Client: The target is DNA-deoxyinosine glycosylase from Pseudomonadota, possibly one domain of it. What chemical problem does the site pose?

Consultant: It is mostly loops, where exposed backbone, small polar side chains and arginines lie beside hydrophobic patches. A binder has to cover the greasy parts while replacing the hydrogen bonds that polar groups would otherwise make with water. All structures and binding outcomes here are computational estimates, and none has been measured.

Client: The target sequence is: MTRLHGLPPIENPEACALVLGSMPGGASLRAARYYAHPQNLFWTFMGDLVGASPVLPYDVRVQHLRDAGIALWDVIGACEREGSLDSAIRGAVANDFATFFATHTKLRAVLFNGATAETTFRRQLPDTIVPADVALVRLPSTSPANRSIPTETKRLAWRDALAAAGVRVRPLPPV

The starting minibinder, our first parent sequence, is: DPEQELKYALIEQIQNIAVEHGAKEENFVGYFEPFLEELSAAELQRLLAELKRRAAAREASGEDQ

The predicted pose of the binder on its target:
Amino acid sequence: MTRLHGLPPIENPEACALVLGSMPGGASLRAARYYAHPQNLFWTFMGDLVGASPVLPYDVRVQHLRDAGIALWDVIGACEREGSLDSAIRGAVANDFATFFATHTKLRAVLFNGATAETTFRRQLPDTIVPADVALVRLPSTSPANRSIPTETKRLAWRDALAAAGVRVRPLPPV
Amino acid sequence: DPEQELKYALIEQIQNIAVEHGAKEENFVGYFEPFLEELSAAELQRLLAELKRRAAAREASGEDQ
Repeated sequence: MTRLHGLPPIENPEACALVLGSMPGGASLRAARYYAHPQNLFWTFMGDLVGASPVLPYDVRVQHLRDAGIALWDVIGACEREGSLDSAIRGAVANDFATFFATHTKLRAVLFNGATAETTFRRQLPDTIVPADVALVRLPSTSPANRSIPTETKRLAWRDALAAAGVRVRPLPPV
Repeated sequence: DPEQELKYALIEQIQNIAVEHGAKEENFVGYFEPFLEELSAAELQRLLAELKRRAAAREASGEDQ
């Protein structure tokens, strides 16, 4: 049985948007870096929208997110793995969102990176944990396994949600 | 890579059903991408078939829970 831990949050006390996945992918856990899978669209979108380009060093990308008012975390902070198929994961523990919301009072939105993140959040945490003035928005997943939605449709959804949360987004170049 | 593409398609189907019908399952965390990506295509196919069976059984029982 192996205990797995998620990544620490990327944060700034002034953040206006919190992006949540369900738990980091395998590449991300191995690298200790958010969205490290080379086919994940997250950094492509953050490059387009807030200048956190995937060609930049990771620490520089992270600073661009902080400067834009974007925090990153995941819903699940720890779980235990027993091996074998779909019954192998036990003891999932959500991150301490009560403390996070208490220390990030300028948040306007929680942006779920995919349906699994939103479903997990609502299952693991009471509805009242989110301050009443914070919007909950599901976004199309940046994962390469989310194949049914065209990339441009996803990019526009991410742009619109970040802008609505108060992030200054860059103009997208003409097609 | 045809095998990688097959696995991504299976993972998407599993996650869609899990969100729609399996969200009330005891072990919903098992449908997270990091755990599904470790399975072989054959294992993913078996998991998808079982999840479809559970979803069909839930619908047949008139489930409103």

What happens with E26Y/E33Q/E37Q? Binder Glu33, in helix 2, hydrogen-bonds to target Ser143, while Glu26 and Glu37 only graze target Arg123 and Gly26, respectively.

Consultant: Computed binding goes down sharply, and the design has no reliable placement on the target. Glutamine keeps glutamate's shape but lacks its charge, which may weaken the bond to Ser143. With three acids removed together, the blame cannot be assigned.

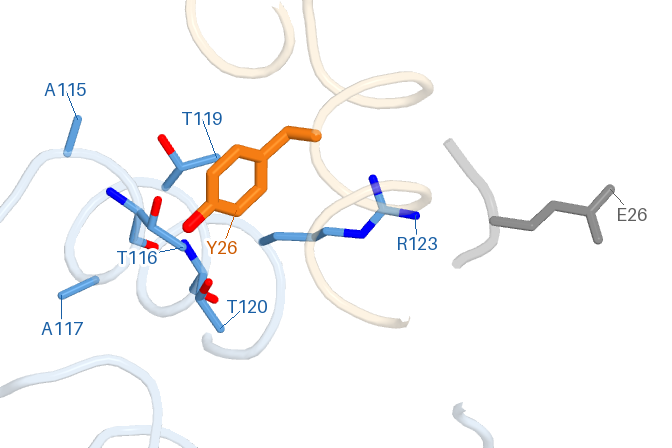
E26Y, overlaid on the parent's pose near target Arg123 and Thr119, with the old side chain gray, the new one orange and target residues blue. These views use one predicted model apiece and draw its polar contacts as dashes; only those that persist from model to model count as bonds in the text.

Client: What about Q4N/E5D in helix 1? Binder Gln4 brushes target Gln39, and Glu5 forms a salt bridge with target Arg147.

Consultant: Computed binding plainly goes down, leaving the binding mode uncertain. Both side chains keep their chemistry but lose a methylene, so aspartate may fall short of Arg147.

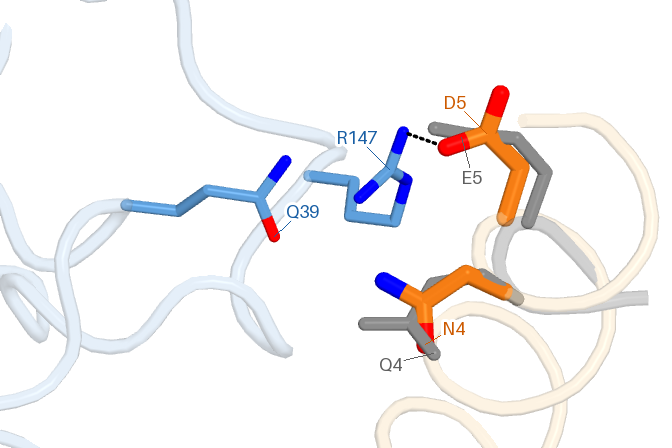
Q4N/E5D with target Gln39 and Arg147.

Client: And E5H/E25D/F32V? Besides Glu5, this involves the binder loop after helix 1. There Glu25 bonds through its backbone to target Arg123, and Phe32 rests against target Ser22, Met23, Ile76, Thr116 and Thr120.

Consultant: Here computed binding goes far down, with no trustworthy model of the complex. Valine probably cannot fill the ring's space, and largely neutral histidine is a poor partner for arginine. Either could contribute.

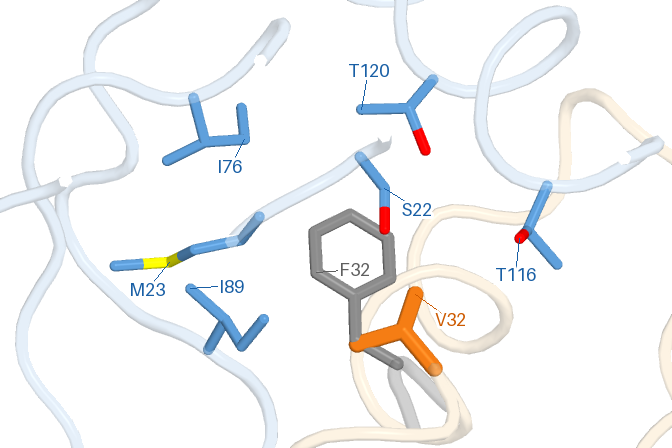
F32V among target Ser22, Met23, Ile76, Thr116 and Thr120.

Client: How does E25K/E33Q fare, changing the residues that bond to target Arg123 and Ser143?

Consultant: It sends computed binding down steeply, and the pose is unresolved. Lysine keeps the backbone group but brings positive charge near an arginine. E33Q also recurs, making it a suspect, though it is never tested alone.

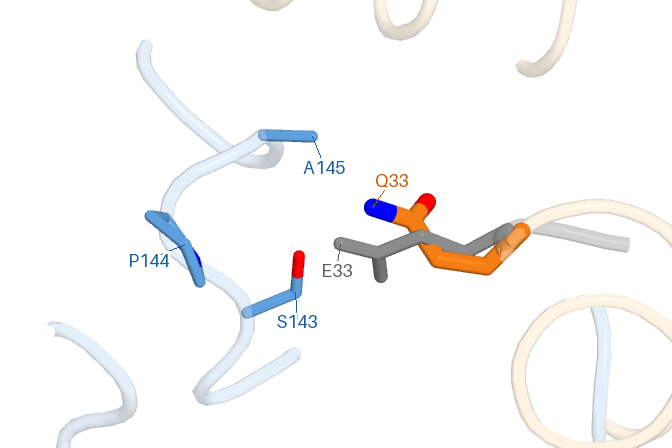
E33Q, overlaid on the parent's pose beside target Ser143, Pro144 and Ala145.

Client: Take E33T/E50R. Glu33 is again the Ser143 partner, and binder Glu50, in helix 3, lies near the like charge of target Asp86.

Consultant: Computed binding goes down heavily, without a dependable pose. Arginine could in principle turn repulsion into attraction, but any benefit is hidden. Threonine is short and uncharged and may not reach Ser143.

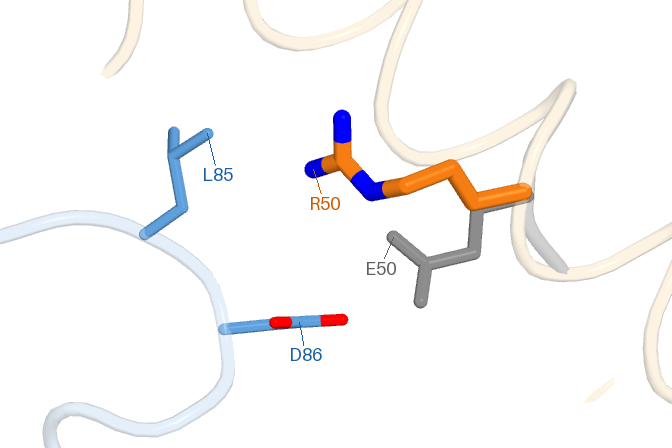
E50R, overlaid on the parent's pose near target Leu85 and Asp86.

Client: What of Y8I/I11Y/E26M? In helix 1, Tyr8 hydrogen-bonds to target His37 and Gln39 and lies against Pro144 and Ala145. Binder Ile11 also touches Ala145, while Glu26 is at the fringe by Arg123.

Consultant: The drop is large: computed binding goes down and no clear pose emerges. Isoleucine offers neither a flat ring nor a hydrogen-bonding group at position 8, and tyrosine may be too bulky at 11.

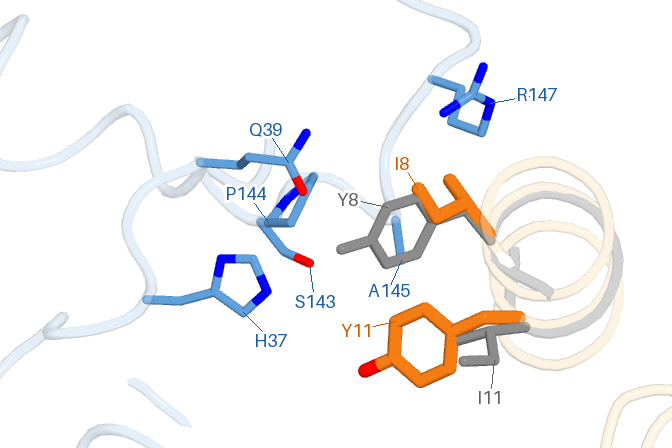
Y8I/I11Y, overlaid on the parent's pose by target His37, Gln39, Pro144 and Ala145.

Client: Suppose we make E33F/F35E in helix 2. Glu33 bonds to target Ser143, and Phe35 sits against target Leu4, Met23 and Ile89.

Consultant: Computed binding goes down a long way, and the placement is unreliable. The swap probably mismatches both sites, offering the serine a ring with no good hydrogen-bond acceptor and pushing a charge into a hydrophobic patch.

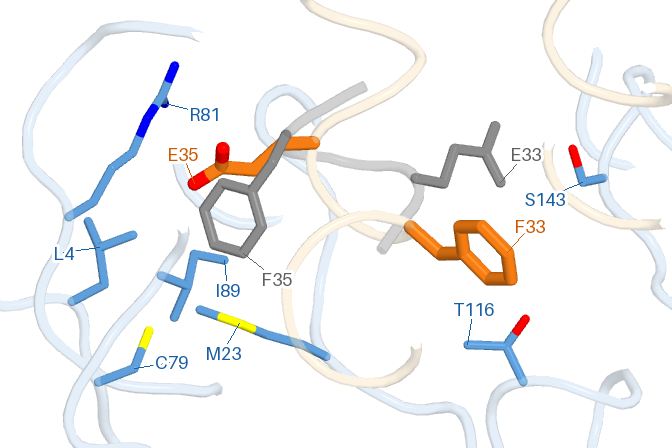
E33F/F35E with target Leu4, Met23, Ile89 and Ser143.

Client: Consider E12D/E33N/E43L. Binder Glu12, in helix 1, lies along target Asn146 and Arg147, bonding to the backbone of Arg147 and Ser148 and to the Ser148 side chain. Glu33 meets Ser143, and Glu43 has no lasting contact.

Consultant: Down goes computed binding, by a wide margin, with no credible pose. Backbone hydrogen bonds demand precise geometry, so aspartate may be too short despite its charge. Asparagine at 33 gives up both length and charge.

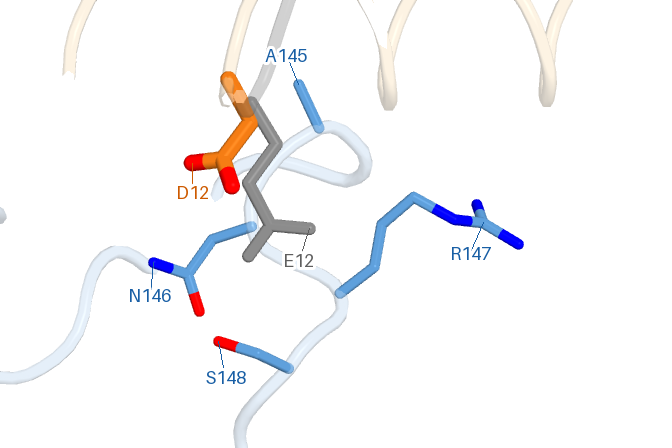
E12D, overlaid on the parent's pose beside target Asn146, Arg147 and Ser148.

Client: How about G30D/E38M/E43G? In the binder loop, Gly30 skims target Asp86 and Ile89. Glu38 of helix 2 pairs with target Arg81, and Glu43 in helix 3 has no regular partner.

Consultant: Computed binding goes down strongly, and the complex is poorly defined. Methionine cannot form the salt bridge, the new aspartate may repel Asp86, and glycine can loosen a helix. These possibilities cannot be separated.

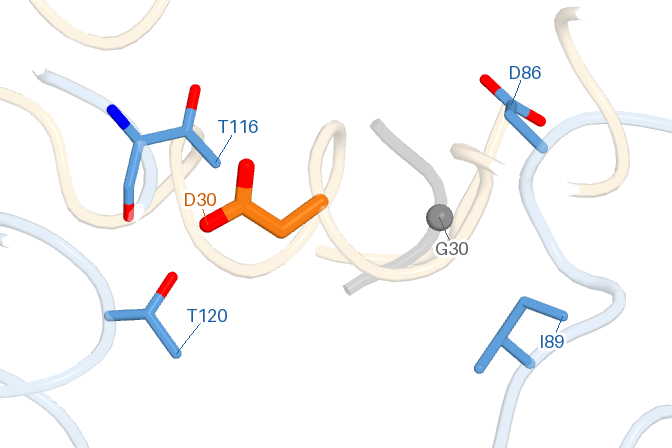
G30D, overlaid on the parent's pose near target Asp86 and Ile89.

Client: And E25R/V29Y/F35D? Glu25's backbone bonds to target Arg123, loop residue Val29 touches target Ile89, and Phe35 covers the patch around Leu4 and Met23.

Consultant: This takes computed binding far down, again without a settled pose. As with glutamate earlier, an acid at 35 probably pays heavily for shedding water. Tyrosine could also crowd Ile89.

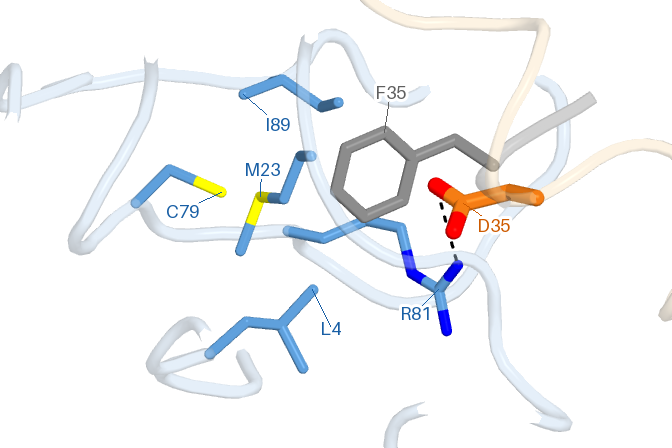
F35D among target Leu4, Met23, Cys79, Arg81 and Ile89.

Client: What does Y8W/G22W/P34I do? Tyr8 meets target His37, Gln39, Pro144 and Ala145. Binder Gly22 has no consistent contact, and Pro34 in helix 2 rests on target Gly25.

Consultant: Computed binding plainly goes up, and this becomes the parent sequence. Trp8 keeps a hydrogen bond to Gln39 and lies against His37, Pro144, Ala145 and now Arg147. Ile34 extends from Gly25 to target Gly26 and Leu29, while Trp22 finds no steady partner. Broader coverage at 8 and 34 is a plausible reason, but no change is isolated.

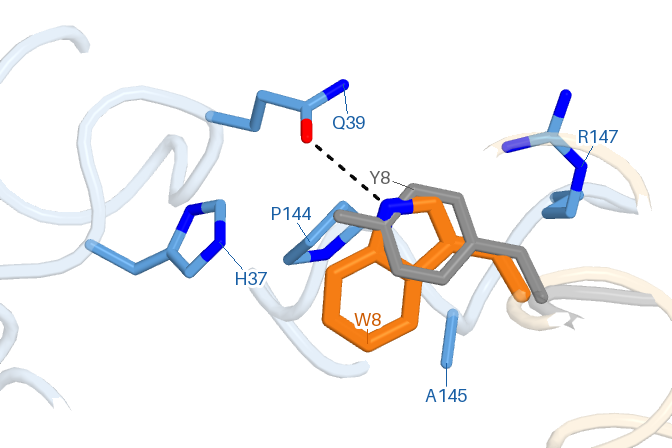
Y8W with target His37, Gln39, Pro144, Ala145 and Arg147.

Client: From that parent, what about E12R/E25T? Glu12 still bonds to target Arg147 and Ser148, and Glu25's backbone to Arg123.

Consultant: Computed binding goes down severely, and the pose becomes uncertain. Arginine donates hydrogen bonds where glutamate accepts them, and it would put a positive charge beside Arg147, so it seems badly matched to that loop.

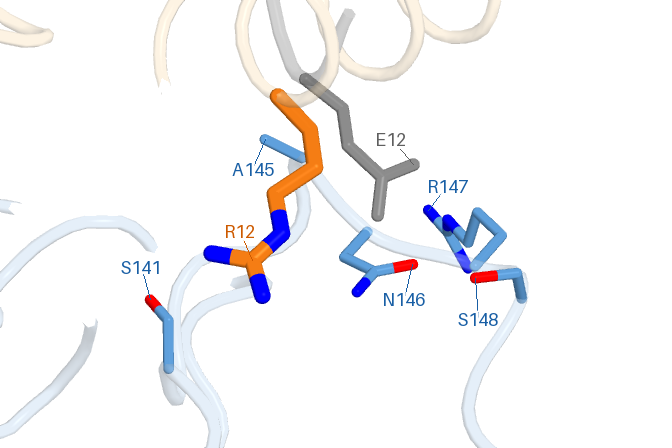
E12R beside target Asn146, Arg147 and Ser148.

Client: What about W8V/E12N? Trp8 spans target His37, Gln39, Pro144, Ala145 and Arg147, and Glu12 holds the adjoining stretch through Ser148.

Consultant: With these, computed binding goes far down and no pose is convincing. Valine, like isoleucine before, probably covers too little at 8, while asparagine lacks glutamate's reach and charge.

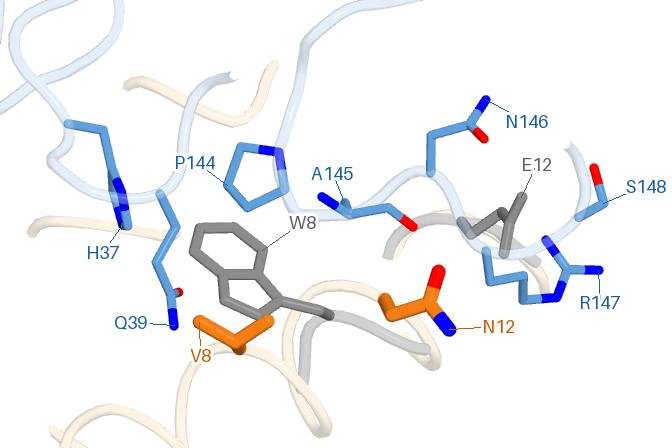
W8V/E12N with target His37, Gln39 and the loop from Pro144 to Ser148.

Client: Take E5K/E12D/F35L. In this parent, Glu5 bonds to target Gln39 as well as Arg147, Glu12 grips Arg147 and Ser148, and Phe35 contacts target Leu4, Cys79, Arg81 and Ile89.

Consultant: Computed binding goes down markedly, with no reliable arrangement of the chains. Lysine would face a like charge, and aspartate again shortens position 12. Leucine is hydrophobic but smaller than phenylalanine, and its own effect is unknown.

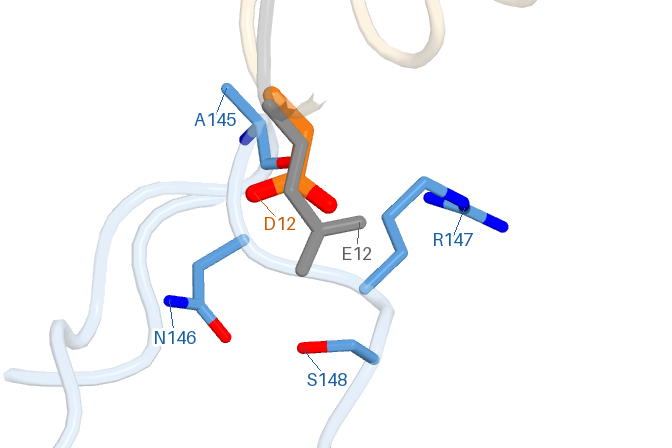
E12D near target Ala145, Asn146, Arg147 and Ser148.

Client: How does E20K/W22M turn out? Neither binder Glu20 in helix 1 nor Trp22 in the following loop steadily touches the target.

Consultant: Computed binding goes up substantially, and both changes join the parent sequence. Neither new residue makes a steady contact, so direct contacts do not explain the gain. An effect on the loop's shape or the binder's overall charge is conceivable.

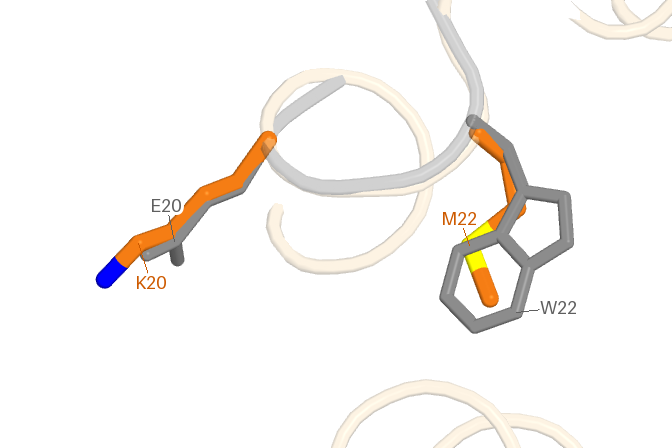
E20K/W22M, with no target residue close enough to be drawn.

Client: On that background, what of K24V/F32L/I34F? Binder Lys24 bonds through its backbone to target Arg123. Phe32 nestles among target Ser22, Met23, Ile76, Thr116 and Thr120, and Ile34 touches target Pro24, Gly25 and Leu29.

Consultant: Computed binding goes down sharply. Val24 only grazes Arg123, and Leu32 retains just Ser22. Phe34 reaches target Leu4 and Gly26 but leaves Pro24. Binder Gln15 and Val19 gain Thr116 and Phe35 gains Met23, while Phe28 loses Thr116 and Glu37 loses its bond to Gly26. The interface seems to shift, perhaps because leucine, like valine, underfills the pocket at 32.

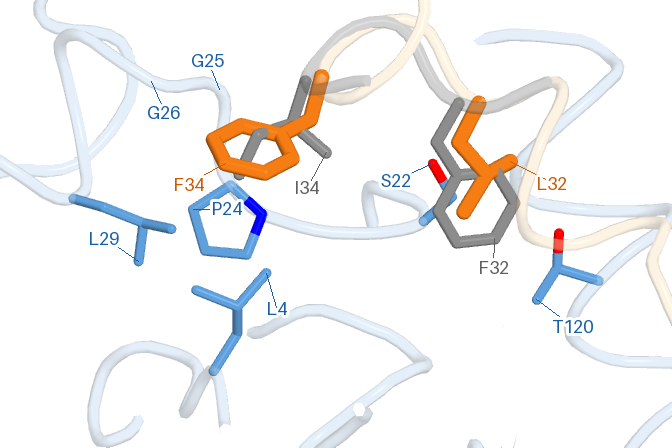
F32L/I34F with target Leu4, Ser22, Gly25, Gly26 and Leu29.

Client: And E26R/E37D? Binder Glu26 just brushes target Arg123, while Glu37 in this parent hydrogen-bonds to the backbone of target Gly26.

Consultant: It brings computed binding down a great deal. Arg26 stays marginal, Asp37 has no steady contact, and Ile34 loses Pro24. The shorter acid apparently cannot reach the backbone, and arginine near Arg123 may add repulsion.

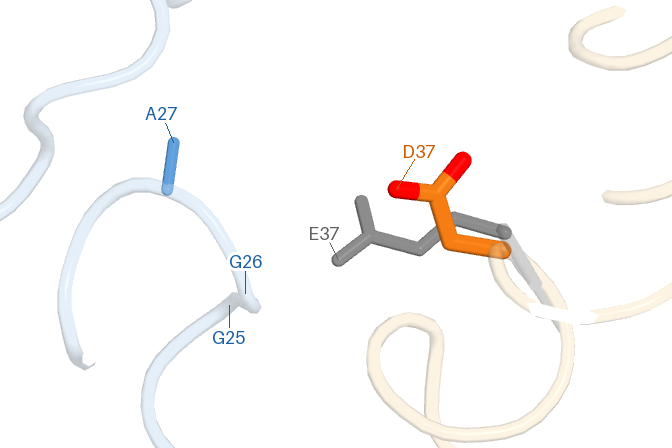
E37D near target Gly25, Gly26 and Ala27.

Client: What about Q4M/A9G in helix 1? Gln4 lightly touches target Gln39, and Ala9 lightly touches target Arg147.

Consultant: Computed binding is essentially unchanged, and the parent sequence stays. Met4 and Gly9 make the same glancing contacts, suggesting these positions contribute little. That also points toward E5D in the earlier Q4N/E5D loss, without proving it.

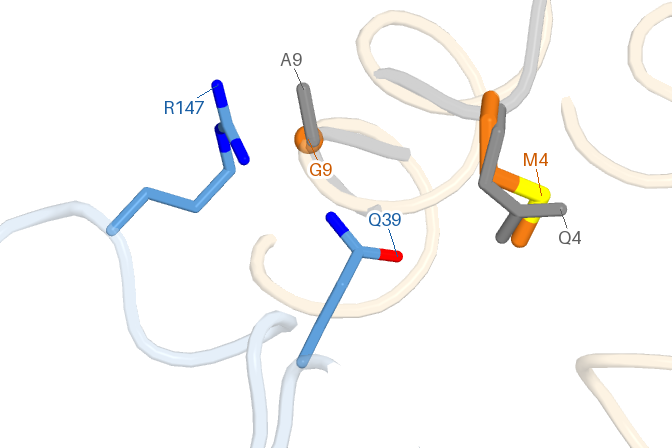
Q4M/A9G with target Gln39 and Arg147.

Client: What happens with E12Q/A23K? Glu12 bonds to target Ser148 and to the backbone of both Arg147 and Ser148. In the binder loop, Ala23 skims target Thr119 and Arg123.

Consultant: Computed binding clearly goes down. Gln12 adds contact with Ala145 and keeps the other bonds but loses the one to the Ser148 backbone. The backbones of binder Lys23 and Met22 now bond to Arg123 in place of Glu25's, Phe28 touches Arg123, and Asn27 bonds to the backbone of target Ile89. An amide may accept hydrogen bonds less well than a carboxylate here, though the rearranged loop could also matter.

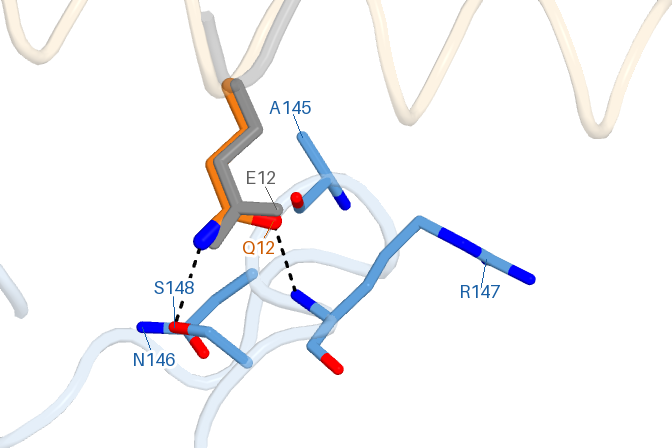
E12Q beside target Ala145, Asn146, Arg147 and Ser148.

Client: Which design is best overall?

Consultant: The one carrying Y8W/E20K/G22M/P34I, whose computed binding is far above the start and whose interface is confidently modelled: DPEQELKWALIEQIQNIAVKHMAKEENFVGYFEIFLEELSAAELQRLLAELKRRAAAREASGEDQ

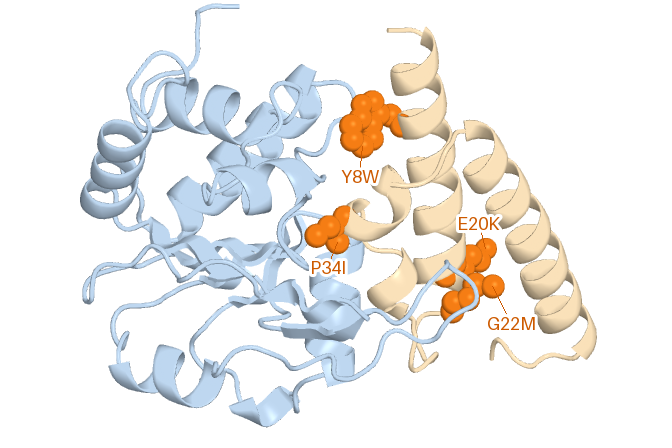
The final complex, with the target pale blue, the binder pale orange and side chains that differ from the start as orange spheres.

Client: So what does this target want from a binder?

Consultant: The predictions favor full-length glutamates at the polar contacts: binder Glu5 for target Gln39 and Arg147, Glu12 for Arg147 and Ser148, Glu33 for Ser143, Glu37 for the Gly26 backbone and Glu38 for Arg81. They favor large rings at binder position 8, over Pro144 and Ala145; at 32, between Met23, Ile76 and Thr116; and at 35, against Leu4 and Ile89. Isoleucine at 34 suits the surface by Gly25 and Leu29, and the binder loop offers backbone bonds to Arg123. Lys20 and Met22 are favored together for reasons that remain unclear.

Changes always come in groups, so each preference is an inference. The predictions argue against shortening or neutralizing those glutamates, placing positive charges near the target's arginines, shrinking the aromatic side chains, or putting an acid into the hydrophobic patch at binder position 35.